# Reading a nanobody interface on aspartate racemase

A phenylalanine on a helix of aspartate racemase offers its aromatic ring to a nanobody, amid a site rich in charged side chains. All structures and outcomes here come from computation, and none has been measured at the bench.

Target sequence: MKTIGILGGMSAASTQIYYRHLCLLTRQRLGGLHSPSLLIRSLDFAAIEALQAADAWAEAGRILNAEARALERGGADLLVLATNTMHREAEAMMQGVRLPLVHIADATAEAVVKGGCRRPGLMATGFTMAEGGFYVGRLRGRGLEVVVPEEGDRTETHRIIYEELCKEVVTEESRGKYEAIARRLVERGADCLILGCTEVGMLLDQGNVEVPVFDTTFVHCEAALAMALAGA

Starting nanobody: ELQLVESGGGLVQAGGSLTVSCAASGDVKRIQTMGWSRQAPGKERELVAEILSYGGTLYADTVKGRFTISRDNAKNTLYLQMNSLKPEDTAMYYCAALTNRRRELTLHWGQGTQVTVSG

Predicted structure:
């Protein structure tokens, strides 16, 4: 089994979910006492969030690159960036790094196409949902007609992630707001919903969304484990 | 709660074919993956085949080219078509599913169906 290098902490709650998902998937595949072989570098999210808020993406990319190199030196065989948002800096992160990166947008796009959908609605951080942004652009480059929430709904989606869900505050009021945002995406032509960060999955799942749901965290973990087990 | 019920096991001659099935009921909307595992007497449970969340398939090396996994979403039923059966394929065959409920990922197992290959 190859060693998965996880660069996480963005947020810590998200990284805990990656760990649990990879553990359950490994147990399903290999049985017994098998667990995934992991190296986890969990960053202090307060420091990364400050860079996001200051629009200091070049500095964030340099930090991710330094950590990716450290994971490579530490014996990782592949890299996972445990966040949708920071894939904005995936190219900078991977400069001078020979390991493969399991890119979350690529794994998600494949899942949507194989699920028979073409017009995914996207609920994620404001950085990820940006119309001219890296994530939406990458999905559209794969032939998908991405639908993002209108401005007010994008702002509310983002606010709930950072002010509530990243702090593990889960309320029925916010669930109701997310359900309404998801319904408005469907009304605007979405044929499925991408849960574009781990935190959104704390409020929404297939049980409260009327269209097919693609959980990027689960799909990403599934792709990472498949690569870790390939040639084993 | 999700329920998984296997059927279709039985006795078959070496070189023969058999299909086992797994009917899912209850919380089927939340299923992420489904698959088959098997356990021979005195051995650990091992994966046979899996349908991944994006619709791809995975097979154990020991069954590649002989076994085919498929799923009928309208019936919520998972199938394993087993061809060119060998005595080493004798095992209890278990259906498994992973569900995802609001970040809670849970692994579910059926009761199993016995496949016995003689000859």
């Amino acid at each position: 089994m190859k060693t998965i290098g996880i660069l996480g902490g963005m947020s810590a709650a998200s990284t805990q979910i990656y760990y649990r998902h990879l553990c359950l998937l490994t147990r399903q595949r290999l049985g017994g006492l098998h667990s995934p072989s992991l190296l986890i570098r969990s960053l202090d999210f307060a420091a990364i969030e400050a860079l996001q808020a200051a629009d200091a993406w070049a500095e964030a990319g340099r930090i991710l690159n330094a950590e990716a190199r450290a994971l490579e030196r530490g014996g990782a065989d592949l890299l996972v960036l445990a966040t949708n948002t920071m894939h904005r800096e995936a190219e900078a992160m991977m400069q001078g790094v020979r390991l493969p990166l399991v890119h979350i947008a690529d794994a998600t796009a494949e899942a949507v196409v194989k699920g028979g959908c073409r017009r995914p609605g996207l609920m994620a951080t404001g950085f990820t949902m940006a119309e001219g942004g890296f994530y939406v652009g990458r999905l559209r480059g794969r032939g998908l007609e991405v639908v993002v929430p209108e401005e007010g709904d994008r702002t509310e989606t983002h606010r709930i992630i950072y002010e509530e869900l990243c702090k593990e505050v889960v309320t029925e009021e916010s669930r109701g707001k997310y359900e309404a945002i998801a319904r408005r995406l469907v009304e605007r032509g979405a044929d499925c919903l991408i849960l574009g960060c781990t935190e959104v999955g704390m409020l929404l799942d297939q049980g409260n969304v009327e269209v097919p749901v693609f959980d990027t965290t689960f799909v990403h973990c599934e792709a990472a484990l498949a690569m870790a087990l390939a040639g084993a | 709660e999700l329920q998984l019920v296997e059927s279709g096991g039985g006795l078959v001659q070496a070189g023969g074919s058999l299909t086992v099935s797994c009917a899912a009921s209850g919380d089927v909307k939340r299923i992420q993956t489904m698959g088959w595992s098997r356990q021979a007497p005195g051995k650990e449970r091992e994966l046979v085949a899996e349908i991944l969340s994006y619709g791809g398939t995975l097979y154990a090396d020991t069954v590649k080219g002989r076994f085919t996994i498929s799923r009928d979403n309208a019936k919520n039923t998972l199938y394993l078509q087993m061809n060119s059966l060998k005595p080493e394929d004798t095992a209890m065959y278990y259906c498994a599913a992973l569900t995802n409920r609001r970040r809670e990922l849970t692994l579910h197992w059926g009761q199993g169906t016995q496949v016995t290959v003689s000859g």

Numbering runs sequentially along each chain, without an antibody scheme. Each trial is compared with the reference, the best design so far.

## The CDR loops and the charged rim

What happens when the binder's CDR3 takes Asn100 to Tyr and Arg102 to His?

Prediction: The pair ranks about the same. Tyr100 keeps the hydrogen bond to target Asp215 and adds one to target His21. His102 removes a like-charge encounter with target Arg175, but packing is lost elsewhere, so gains and losses may cancel.

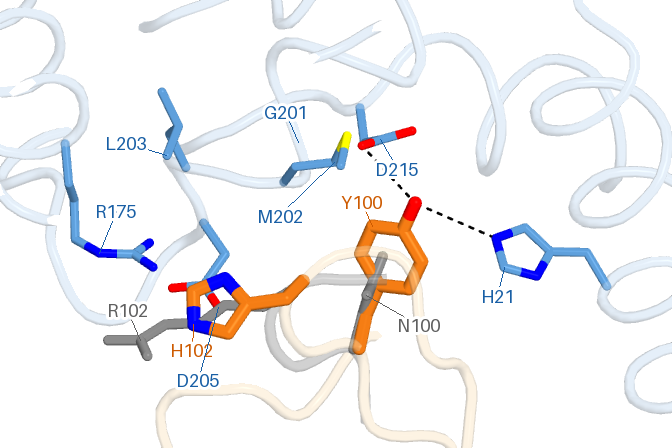
Asn100 to Tyr and Arg102 to His, with old side chains gray, new ones orange, and target residues, including His21, Arg175 and Asp215, blue. In every panel, a dashed line is a polar contact in that particular model; the discussion ignores those that don't recur across predictions.

Does Lys29 to Leu, in CDR1, make a difference?

Prediction: Binding is expected to stay much the same. Lysine only grazes target Gln206 and Gly207, and leucine only grazes Gln206, so little seems to be at stake.

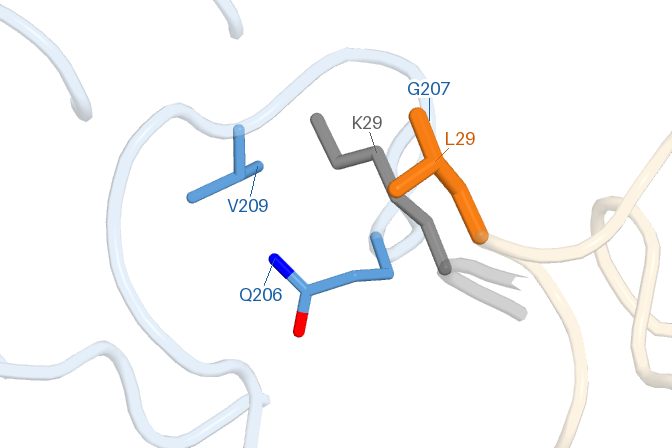
Lys29 to Leu near target Gln206 and Gly207.

What about reversing a CDR3 charge with Arg102 to Asp?

Prediction: The ranking holds level, and the start remains the reference. Aspartate forms a salt bridge with target Arg175 but sits close to target Asp205, apparently exchanging one repulsion for another.

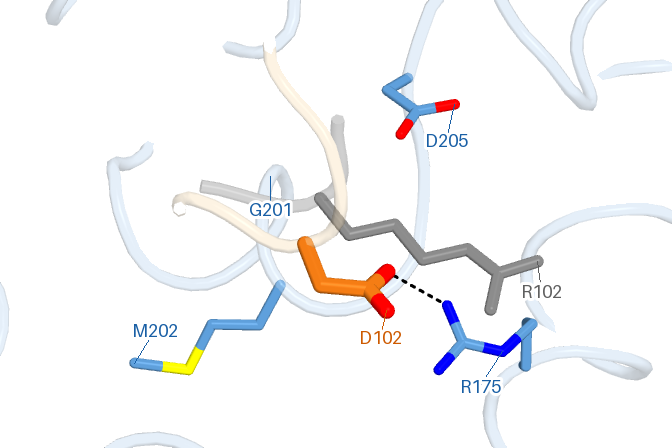
Arg102 to Asp near target Arg175 and Asp205.

How does CDR2 respond to Ser53 to Tyr with Gly56 to Tyr?

Prediction: The variant ranks alongside the reference. Position 53 gives up packing on target Phe218 and hydrogen bonding to Glu222, bonding instead to the target's Val213 backbone. Tyr56 now rests against target Lys114, with no net benefit for the pair.

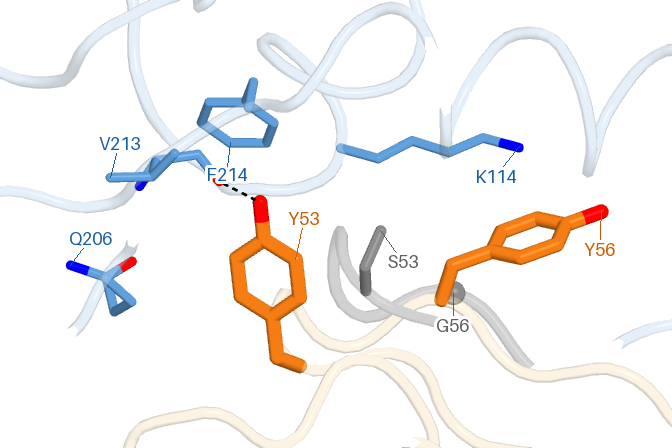
Ser53 to Tyr and Gly56 to Tyr near target Lys114 and Val213, with the old binder overlaid on the new pose.

## The helical face

What follows from Leu98 to Tyr and Leu105 to Asp, both in CDR3?

Prediction: This is expected to be a far weaker binder. Leu98 lies against target Leu25, Gln28 and Phe218 in the reference, and Leu105 against target His21, Leu24 and Phe218. The variant cannot be placed reliably, so its contacts are unknown. Burying a charge in this greasy patch is a plausible cost, though either replacement could contribute.

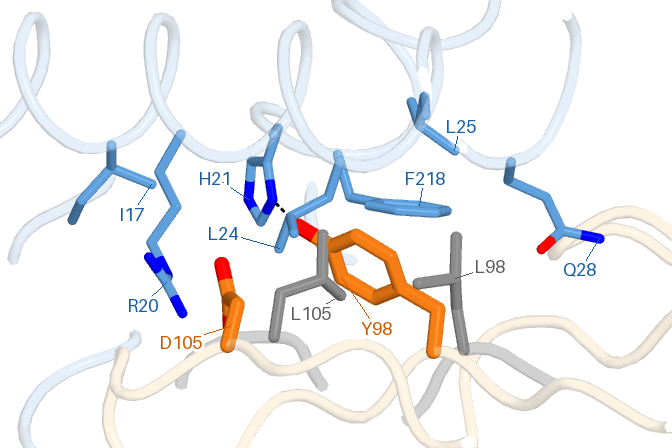
Leu98 to Tyr and Leu105 to Asp, with target Leu24, Leu25 and Phe218.

What does Leu52 to Lys do in CDR2?

Prediction: It is predicted to strengthen binding, and Lys52 enters the reference. Lysine keeps leucine's packing against target Glu222 and adds a salt bridge to it. That pairing seems to outweigh losses nearby, including the bridge from binder Glu50 to target Arg29.

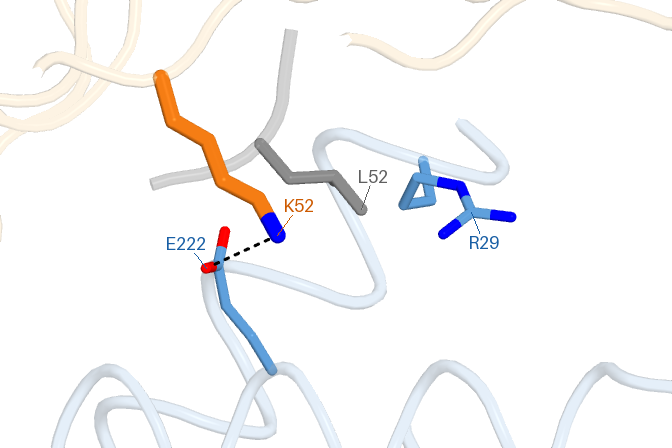
Leu52 to Lys near target Arg29 and Glu222.

Suppose Gly56 to Val in CDR2 comes with Asn100 to Leu in CDR3?

Prediction: The design ranks far better, and both replacements are carried forward. Valine reaches target Lys114, where glycine has no lasting contact. Leucine trades a hydrogen bond with target Asp215 for packing against it, while binder Tyr54 settles onto target Lys114 and Gly115. Added nonpolar contact probably helps, but the credit cannot be divided.

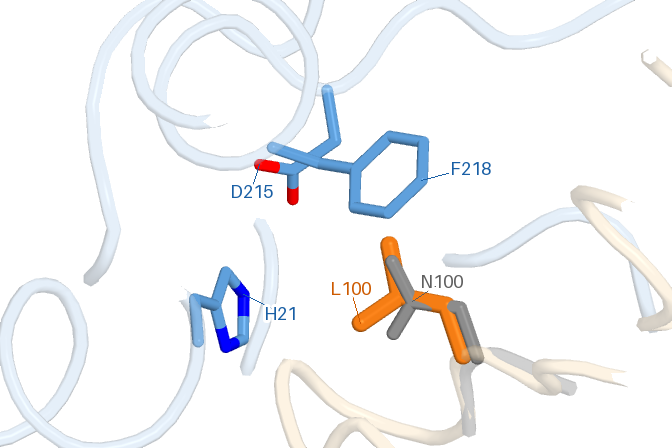
Asn100 to Leu near target His21, Asp215 and Phe218.

How does the polar replacement Leu98 to Asn fare in CDR3?

Prediction: Expected binding is essentially unchanged, and Leu98 stays. In this reference, leucine merely brushes target Leu25. Asparagine hydrogen-bonds to target Gln28, but binder Arg103 loses packing on target Thr198 and Gly201, perhaps offsetting that gain.

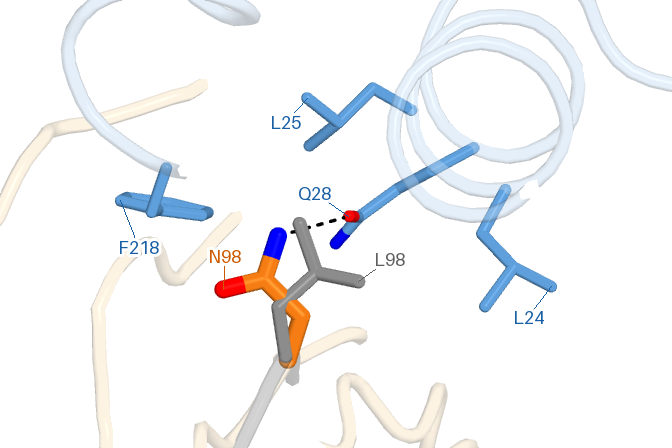
Leu98 to Asn near target Leu25 and Gln28.

What comes of Thr33 to Ile in CDR1 with Glu104 to Tyr in CDR3?

Prediction: The result is expected to be a stronger binder and becomes the reference. Both old side chains only skim the target. Ile33 now packs against target Phe218, and Tyr104 against target Ile17. Each puts a more hydrophobic group on a nonpolar partner, and either or both may explain the gain.

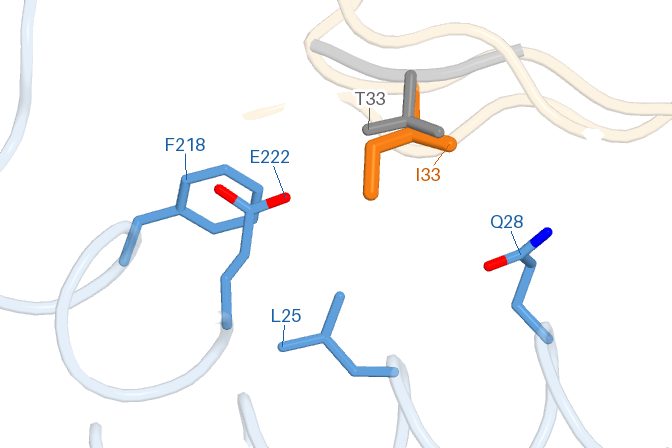
Thr33 to Ile near target Phe218 and Glu222.

What if CDR3 takes a ring through Leu105 to Tyr?

Prediction: This is predicted to weaken binding greatly, so Leu105 stays. Tyrosine keeps the backbone hydrogen bond to target Arg20 and contact with target His21 and Phe218, but loses the target's Leu24 and Leu25. Binder Leu107 also leaves target Arg27 and Gln28. The larger, flat ring probably fits this helix less well than branched leucine.

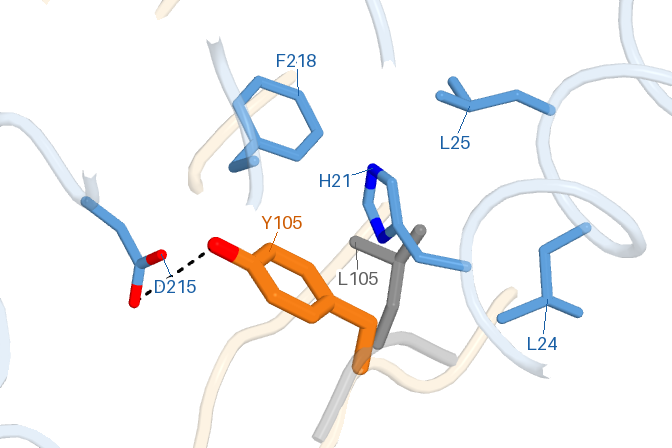
Leu105 to Tyr near target His21, Leu24, Leu25 and Phe218.

## Around target Phe218 and the Asp205 loop

Where do Arg30 to Ser and Ile33 to Thr, both in CDR1, leave the design?

Prediction: It ranks worse, and the reference stands. Serine loses arginine's salt bridge to target Asp205 and finds no steady partner, while threonine hardly reaches target Phe218. Either loss could account for the drop.

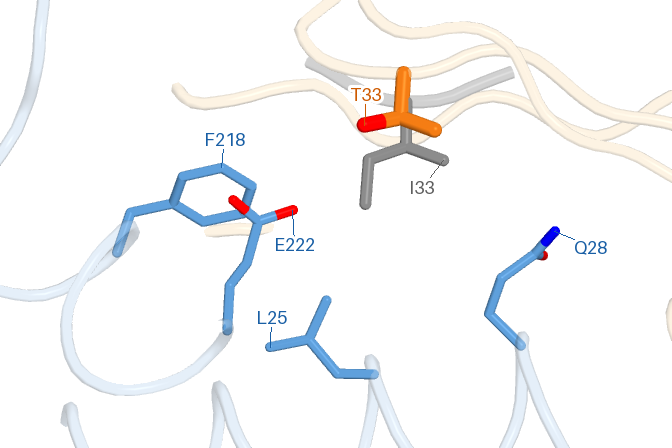
Ile33 to Thr near target Phe218 and Glu222.

What is the effect of Val56 to Gln in CDR2 with Leu100 to Asn in CDR3?

Prediction: A weaker binder is expected, and neither replacement is kept. Glutamine still lies against target Lys114. Asn100 regains its hydrogen bond to target Asp215 but lacks leucine's packing there and on Phe218. The contacts point toward position 100, although the trial does not isolate it.

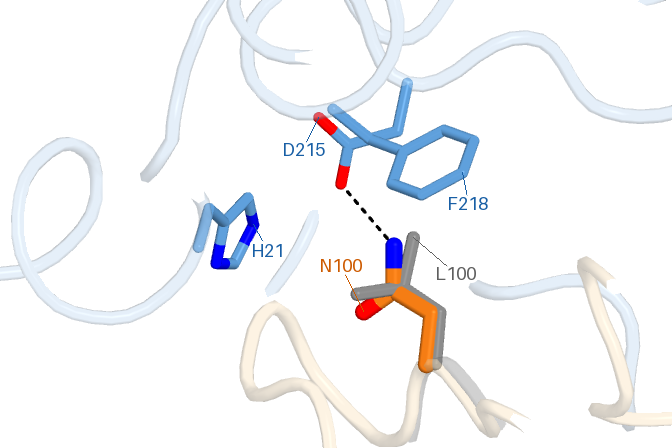
Leu100 to Asn near target Asp215 and Phe218.

How about Val56 to Asp in CDR2 with Arg102 to Tyr in CDR3?

Prediction: The ranking scarcely moves, and the reference is retained. Asp56 adds a salt bridge to target Lys114, and Tyr102 spreads over target Arg175 and the stretch from Met202 to Asp205. These richer contacts do not explain the flat result.

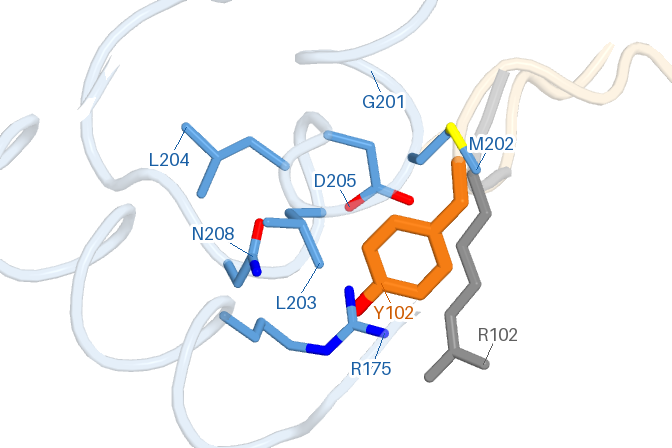
Arg102 to Tyr near target Arg175, Met202 and Asp205.

What does Gln32 to Tyr bring to CDR1?

Prediction: It is predicted to weaken binding, so Gln32 stays. Both side chains pack against target Phe218. With tyrosine, binder Glu50 loses a salt bridge to target Arg29, present again in this reference, and binder Leu107 leaves target Arg27. The extra bulk may shift how the nanobody sits.

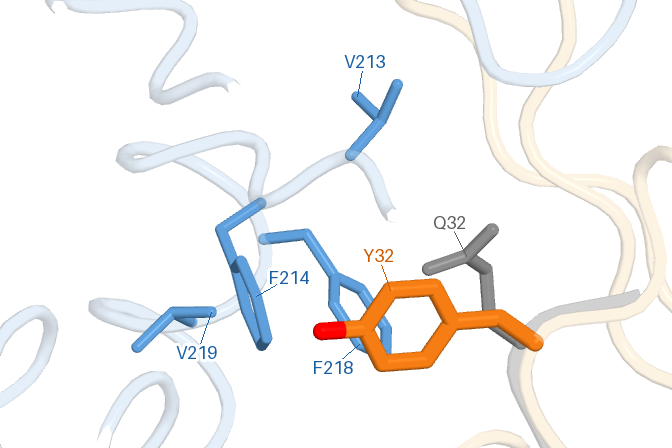
Gln32 to Tyr near target Phe214 and Phe218.

## The whole interface

The best design of the series carries Thr33 to Ile, Leu52 to Lys, Gly56 to Val, Asn100 to Leu and Glu104 to Tyr, and ranks far better than the start.

Its sequence: ELQLVESGGGLVQAGGSLTVSCAASGDVKRIQIMGWSRQAPGKERELVAEIKSYGVTLYADTVKGRFTISRDNAKNTLYLQMNSLKPEDTAMYYCAALTLRRRYLTLHWGQGTQVTVSG

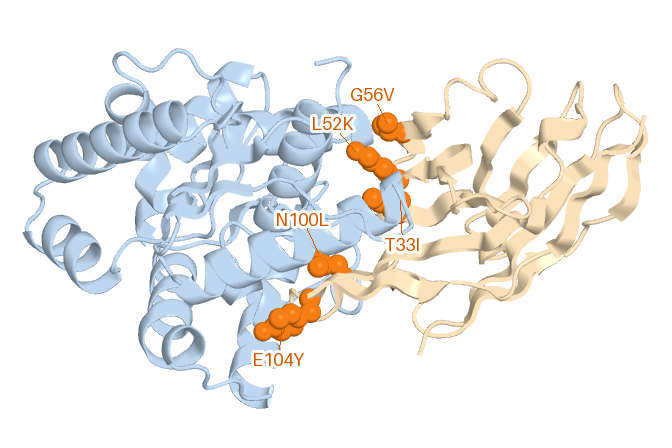
The final complex, with the target pale blue, the binder pale orange and side chains that differ from the start as orange spheres.

The predictions favor aliphatic side chains around target Phe218: most clearly the binder's Leu105, along with Ile33 and Leu100, whose support comes from paired replacements. Val56 on target Lys114 and Tyr104 on target Ile17 share that caveat. At the rim, they favor Lys52 opposite target Glu222 and, less certainly, Arg30 opposite target Asp205. Binder positions 29, 98 and 102 tolerate the single replacements tried.

They disfavor tyrosine at binder positions 32 and 105, and probably a charge at 105 or small polar residues at 33 and 100. Near target Phe218, a snug nonpolar fit appears to count for more than bulk or an extra hydrogen bond.